# Fitting a minibinder to a Bdelloidea ADP-ribosyltransferase

One glutamine, on a strand of the target, lies where two helices of a 78-residue minibinder come together. The target is an NAD(P)(+)--arginine ADP-ribosyltransferase from Bdelloidea, or possibly one domain of it.

Target sequence: MATGKATRSAQQRILRNIEMTEGFYNTFSTITDYKEIPLVPLDIAVEPLISLLPKIESYAKSAMEGCENPPADGLTKDMSGAIRLYSIEEQLEGEPLYAILNRILRTENRQQLKPWLLYLKLLHTALSHLPSIREVVYRGVKLDLSNQYRTKEKIKWPSFSSCTTTITVLQSEQLYGIMGPRTMFAIDCHSGKNIRNHSAYPLEEEVLLLPGTEFKITGFLKQGDNLHMIQLKQIESARSSSSPLPDPVISRPISGDTVAGN

Starting binder: SLIRELLEAIENDPGKARALFKQAMKETTNPEMKRVLKELFEVFNKKVDDDDDDSELTRKIQKLMMQLFVLDFKEQTQ

Here is the predicted structure of the unmutated complex.
């Protein structure tokens, strides 16, 4: 079972494709201000999603049961469980949780984001407690994204981005073949989060870049008709005026000891 | 950088690419980069000398160019 998941994840790095459009630039800067959203346990955090995604309740319970006790990195069990839940491949209404969440983040649909806000607060807080990675990470996409990058000095990724520290994952047979357009990113990041200690698939060595990470485009190379290689350097985001986040959906009272300080 | 000039020349200007290969192999001190450069040069010469546009050679060149692109990027960020 774990062996099959590791093999699938190596090939699936490309399958976590992100469709980058100009419409995603500004929305996520407002989501990075979570101070008005309460920090709650995972079971409460997913409650607003249950009517839309009925299996999420059982998957959240399974994620909590799969956590180490105590969790690594000084996380609470709910924080570690939130990362684990993000990492699963089990389907909610036909696709994994991360695919649904990242599509909502990319499309700027603030009403669709509303039931996710408690989970996003918990997940973001958990990821913020992880050590930051300062190294080159890689991401492959089975799309030609070059036109979106060739005309810009800077780009901002509005969703979570799955990357790897291991270039050989991107050199798999599916990436090497003549199988249509591909884009490979080499990313000099300074705030990437390796989630191996909390992921359902630790052998993948998955590194997440948080929504709203901004980059300078520092290199572009086209090889043949189909391979586009792009070098990105993470930069500090310019602080902009925030639009208010929608109010979170909370179905039951939150006790004082479930609200994080600071 | 010299590696970026080489990578850009490989498809567009084989004579320039050959000169840049020789310069890069002379100047590069990173052993992993030297290994990749040597292997890429061998496959480059085989493809330039053959009329046959073998998909295996094309794939190998793409793999080695990706490796070299990444190694160059890492040196620039260190």

That glutamine is Q223. Binder helix 1 meets the target around L221 to G224, while helix 4 lies across strand residues including V136, M184, A186 and M229. Below, residues numbered under 80 are the binder's, and those over 130 are the target's.

All structures here, and all verdicts on binding, come from computation rather than measurement. Each variant is built on the current lead and compared with it.

## R59V+K74Y

Is this variant a stronger binder than the starting design?

Prediction: No, weaker. R59 only brushes target Y176 and G177, and valine makes no lasting contact. K74 rests on target V136, which tyrosine merely grazes. Both mutations remove a long, positive side chain, and either could be responsible.

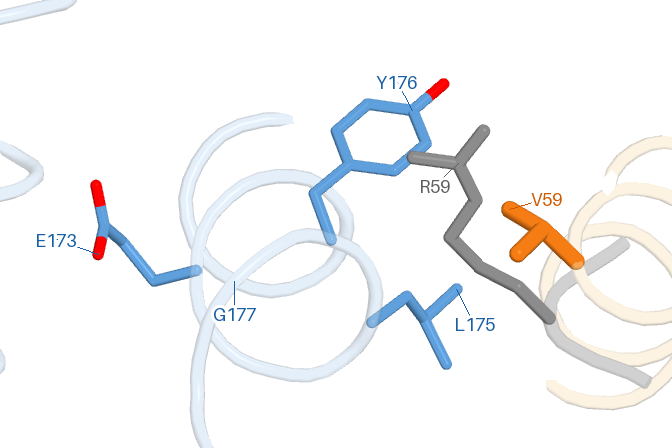
R59V beside target E173, Y176 and G177, with the old side chain gray, the new one orange and target residues blue. Here and below, any dashes link polar atoms that lie close in one sampled model; some don't hold up in repeat predictions, and the text doesn't count them.

## R59S+F69T

How does this pair alter the interaction?

Prediction: It is greatly diminished. F69 lies against target L221, M229 and Q231, and the variant has no reliable placement. A small, polar threonine probably cannot cover that largely greasy surface, though R59 changes too.

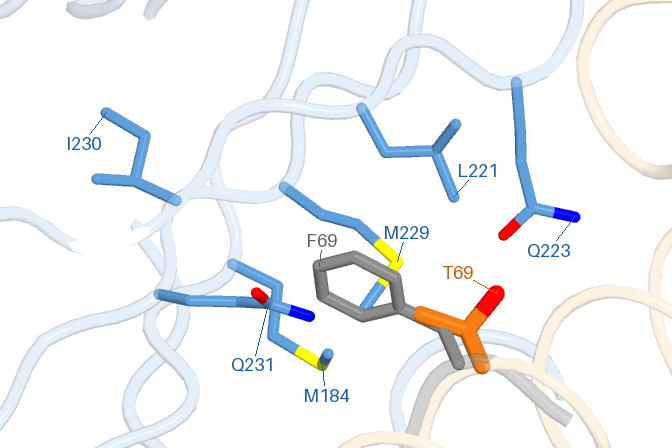
F69T near target L221, M229 and Q231.

## Q62E+F73V

Is this pair likely to hurt the interaction?

Prediction: No, it should help, and the variant becomes the current lead. Q62 rests on target Q223, whereas the negative E62 forms a salt bridge with R182 and leans on L227. V73 keeps the phenylalanine's contacts with V136, A186 and Q231 but gives up I187 and D188.

Elsewhere, R59 pairs with target E173 and F69 reaches M184. Charge pairing and a closer fit may both contribute.

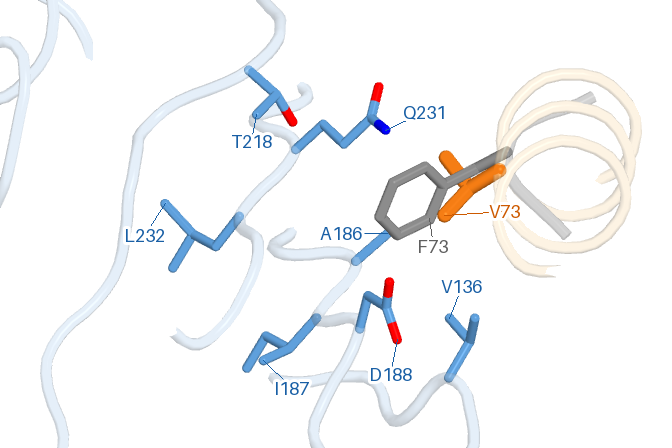
F73V among target V136, A186, D188 and Q231.

## E11D+M65L

Does this pair improve affinity?

Prediction: No, affinity is about steady, so the lead stays. The shorter D11 keeps the hydrogen bond to the target's G224 backbone, and leucine rests on Q223 as methionine does. Both mutations preserve the chemistry, and M66 losing touch with M229 has little apparent cost.

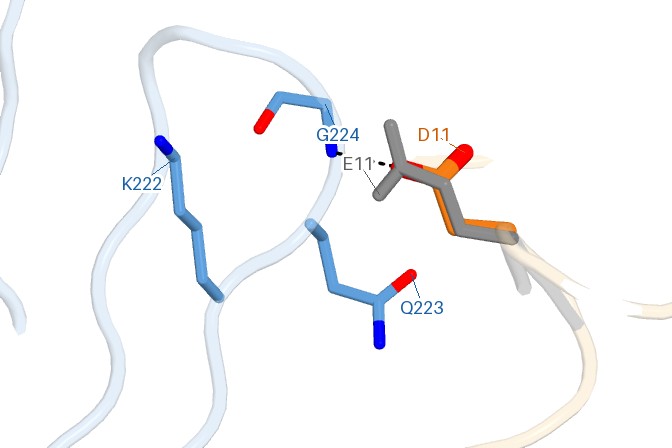
E11D beside target Q223 and G224.

## F69Y+T77V

What does this pair do to binding?

Prediction: It weakens binding. Y69 keeps target M184, L221 and M229 but loses A186, I230 and Q231. V77 adds V136 to the threonine's contact with D188. The lost contacts suggest that tyrosine's hydroxyl sits poorly in this mostly nonpolar patch.

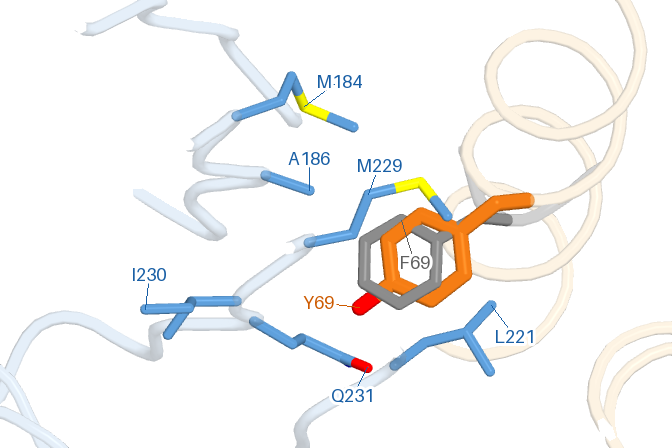
F69Y among target M184, A186, L221 and M229.

## R59Y+F69V

Does this variant bind more tightly than the current lead?

Prediction: No, far more weakly. It finds no convincing position on the target. Tyrosine cannot reproduce R59's salt bridge with E173, and valine, although hydrophobic, probably lacks the reach to span F69's patch.

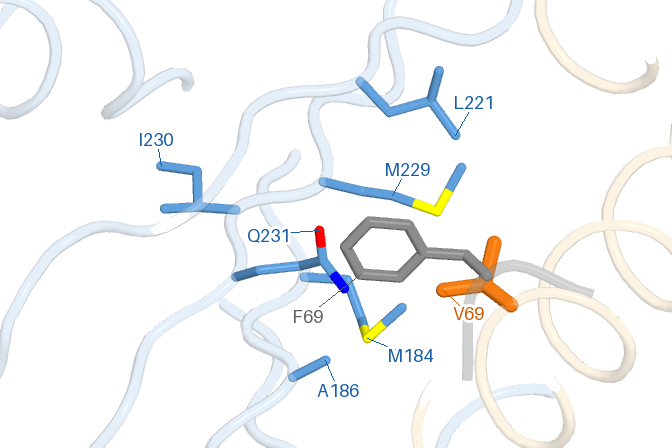
F69V facing target M184, L221 and M229.

## R59S+K74Y

How is the interaction affected here?

Prediction: It is diminished. Serine only skims target E173 and I178, where arginine makes a salt bridge and a packing contact. Y74 still lies on V136. The lost charge pair is a plausible cause, but K74Y also appears in the earlier weakened variant, R59V+K74Y.

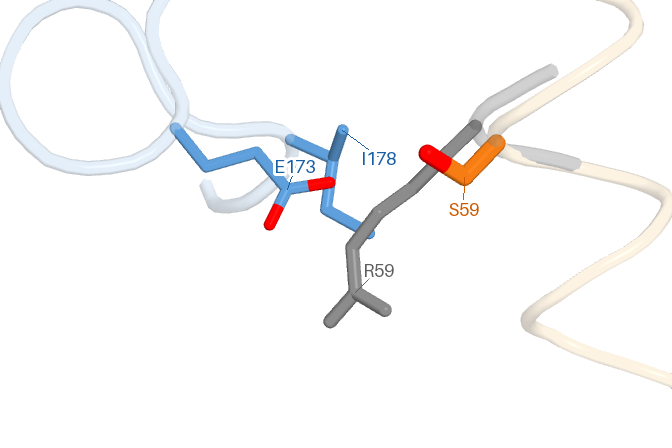
R59S near target E173 and I178.

## E8K+E62G

Would these mutations harm the interaction?

Prediction: Yes, they likely would. Position 8 hardly meets target F220 and L221 with either charge. Glycine at 62 gives up the R182 salt bridge and the L227 contact, and it also tends to destabilize helices, making it the likelier cause.

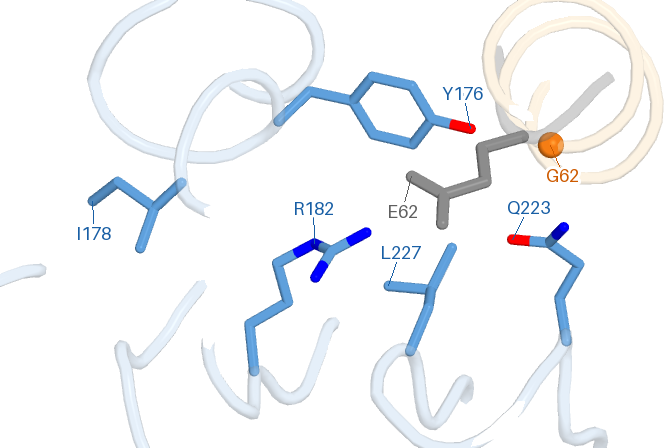
E62G near target R182, Q223 and L227.

## F69Y+T77N

Does affinity rise with this pair?

Prediction: No, it drops sharply, and the binder's position becomes uncertain. F69Y fares less badly alongside T77V, so the difference points to position 77. Polar asparagine, a poor helix former, may suit the spot by target V136 and D188 less well than valine.

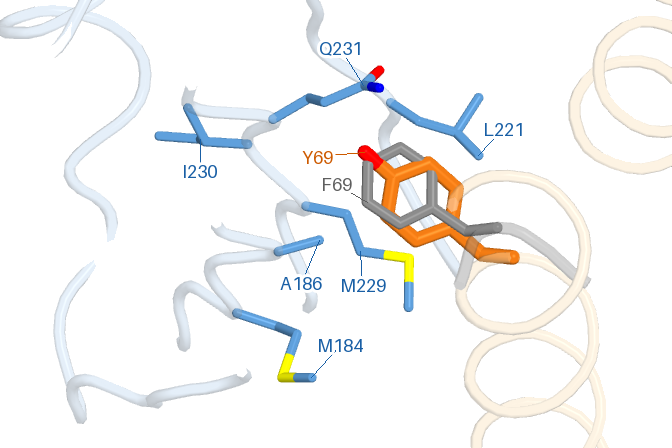
F69Y against target M184, L221 and M229.

## E62Q+Q76E

What happens to binding when these side chains trade places?

Prediction: It weakens. Q62 still hydrogen-bonds to target R182, but loses the charge pairing and the L227 contact. Position 76 bonds to Q231 either way. This suggests that a neutral partner serves R182 less well than an acid.

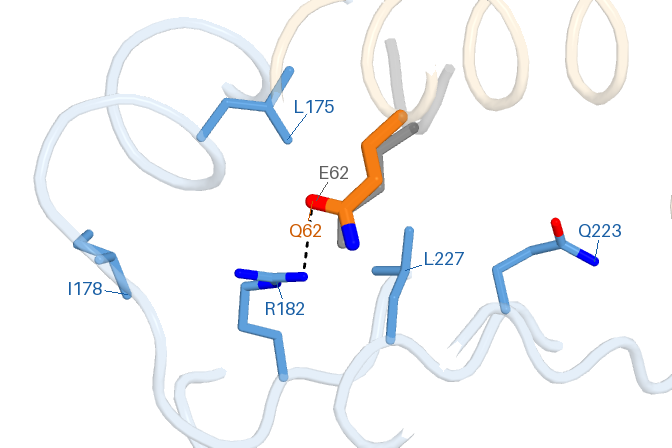
E62Q beside target R182 and L227.

## R59F+F69L

Is this variant stronger than the current lead?

Prediction: No, much weaker. No dependable complex emerges. Phenylalanine at 59 offers target E173 no charge, and leucine at 69 lacks the broad, flat ring that lies across M184, L221 and M229. Their separate costs are unknown.

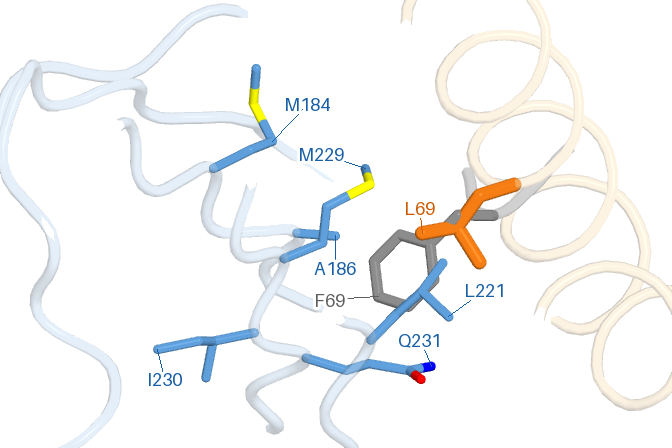
F69L facing target M184, L221 and M229.

## R4E+E62Q

How do these mutations change the interaction?

Prediction: It is severely diminished, with no clear binding arrangement. The lead's R4 hydrogen-bonds to target Q231, and its E62 pairs with R182. E62Q costs less alongside Q76E, which hints that reversing the charge at position 4 adds harm.

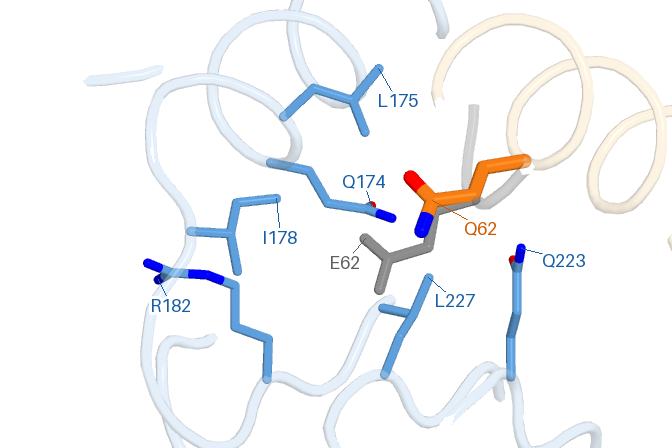
E62Q near target R182, Q223 and L227.

## I61M+E62K

Is the interaction likely to suffer here?

Prediction: Yes, badly. The binder has no trustworthy placement. I61 is only marginally in touch with target Q223, while lysine at 62 puts a positive charge where the acid meets R182. Repulsion is the natural inference.

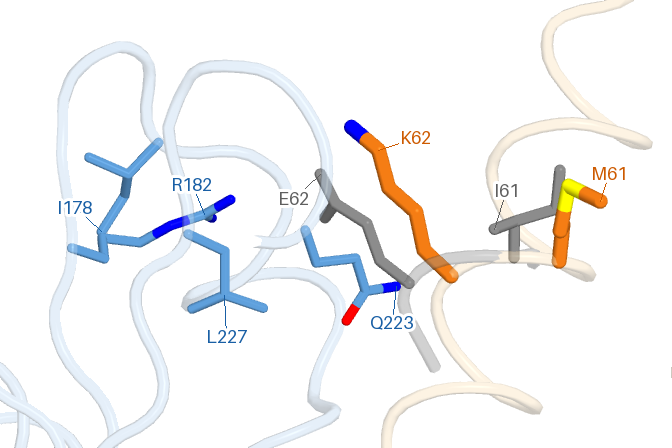
E62K and I61M near target R182, Q223 and L227.

## M65S+V70A

Do these smaller side chains improve affinity?

Prediction: Yes, affinity improves, and this variant becomes the current lead. S65 adds a hydrogen bond to target Q223, against which methionine only packs. A70 keeps the valine's contacts with Y138 and I167, and its backbone now hydrogen-bonds to Y138.

Less bulk may let helix 4 settle closer, though neither mutation is tested alone. R59 loses its salt bridge with E173, so that pairing appears dispensable.

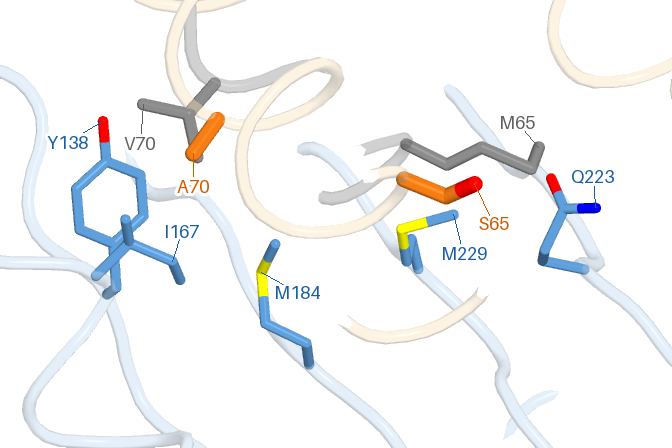
V70A and M65S with target Y138, I167 and Q223.

## A70V+V73F

What does restoring these starting residues do to binding?

Prediction: It weakens binding. F73 regains target I187 and D188, but V70 loses the backbone hydrogen bond to Y138, and Q67 loses its bond to Q171. A larger side chain can touch more of the target and still fit worse, perhaps by propping the helix away.

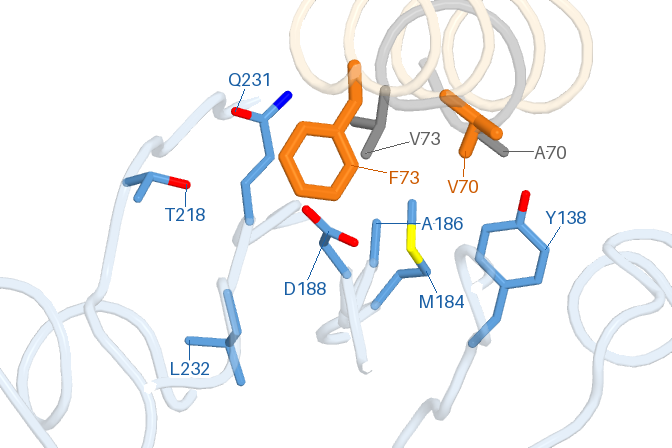
V73F and A70V near target Y138, A186 and D188.

## L7R+E11A

Does this variant outdo the current lead?

Prediction: No, it is weaker. R7 still lies on target L221, but brings a charge to a hydrophobic contact. A11 loses the hydrogen bond to G224 and offers nothing steady in return, and E8 slips off L221. Either mutation could loosen helix 1.

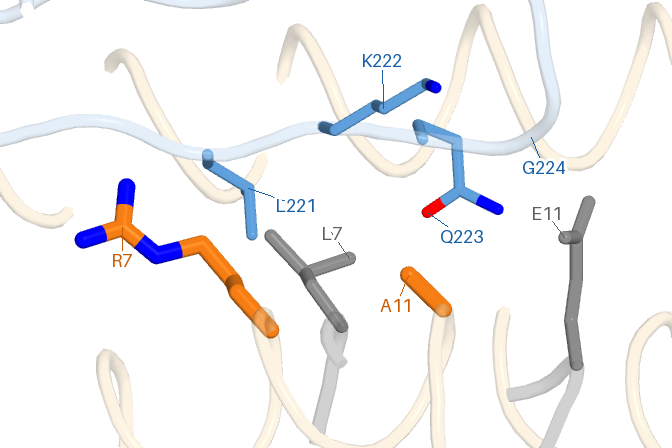
L7R and E11A along target L221 to G224.

## E8K+F69L

How does the interaction respond to this pair?

Prediction: It is greatly diminished. K8 touches target L221 as glutamate does. L69 keeps L221 and M229 but no longer reaches M184 or A186, and new contacts with Q223 and I167 elsewhere do not compensate. The missing ring fits the earlier results at 69, although E8K may contribute.

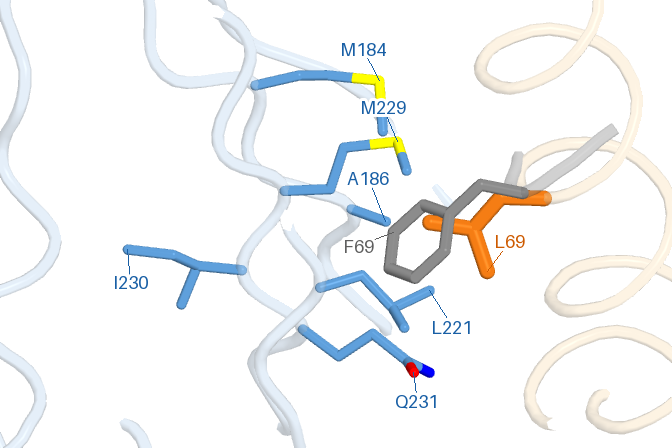
F69L among target M184, A186, L221 and M229.

## E11L+T77V

Are these mutations likely to hurt?

Prediction: No, they should help, and the variant becomes the current lead. L11 trades the G224 hydrogen bond for packing against target Q223 and G224. Helix 1 engages more broadly, with R4 on L221, I10 on Q223 and the L7 backbone bonded to Q223.

V77 touches V136 and D188 just as threonine does. The visible gains thus lie around helix 1, but the two mutations' shares are not separated.

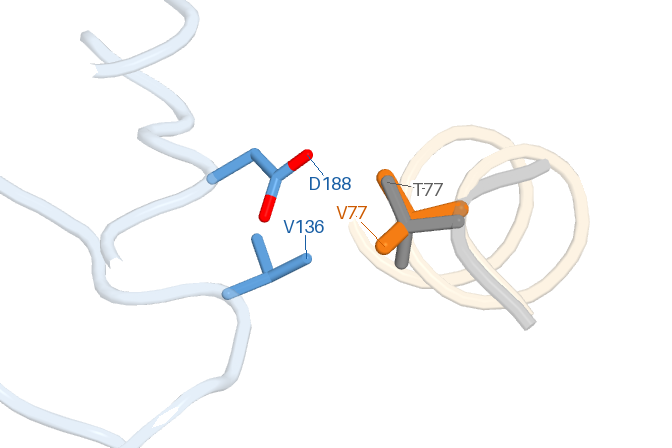
T77V beside target V136 and D188.

## The resulting design

The best design carries E11L+Q62E+M65S+V70A+F73V+T77V. It is predicted to bind far better than the start, with a confidently modelled interface.

Final binder: SLIRELLEAILNDPGKARALFKQAMKETTNPEMKRVLKELFEVFNKKVDDDDDDSELTRKIEKLSMQLFALDVKEQVQ

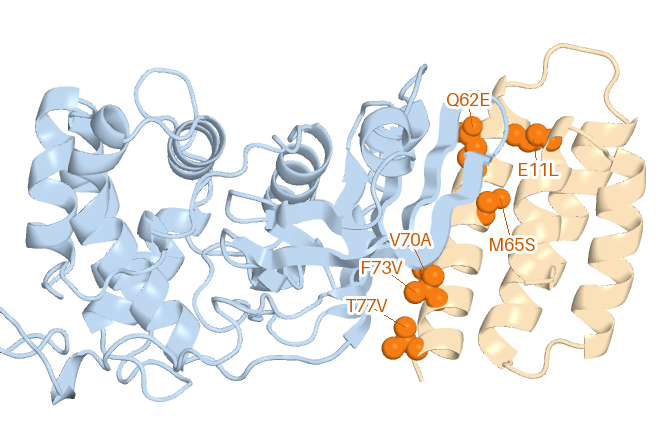
The final complex, with the target pale blue, the binder pale orange and side chains that differ from the start as orange spheres.

## What this target wants

The predictions favor phenylalanine at binder position 69, spread over target M184, A186, L221 and M229, with M66 packing nearby. Every variant that replaces F69 fares worse, though each carries a second mutation. They also favor glutamate at 62, opposite R182, over glutamine, glycine or lysine.

Around these anchors, the preferred side chains are small: serine at 65 to hydrogen-bond with Q223, alanine at 70 against Y138, and valine at 73 against V136 and A186. On helix 1, the favored design has leucines at 7 and 11 along L221 to G224, and keeps arginine at 4 for Q231.

The predictions argue against shrinking or hydroxylating the ring at 69, placing a positive charge opposite R182, and restoring bulk at 70 and 73 together. Less directly, they disfavor an acid at 4 and asparagine at 77.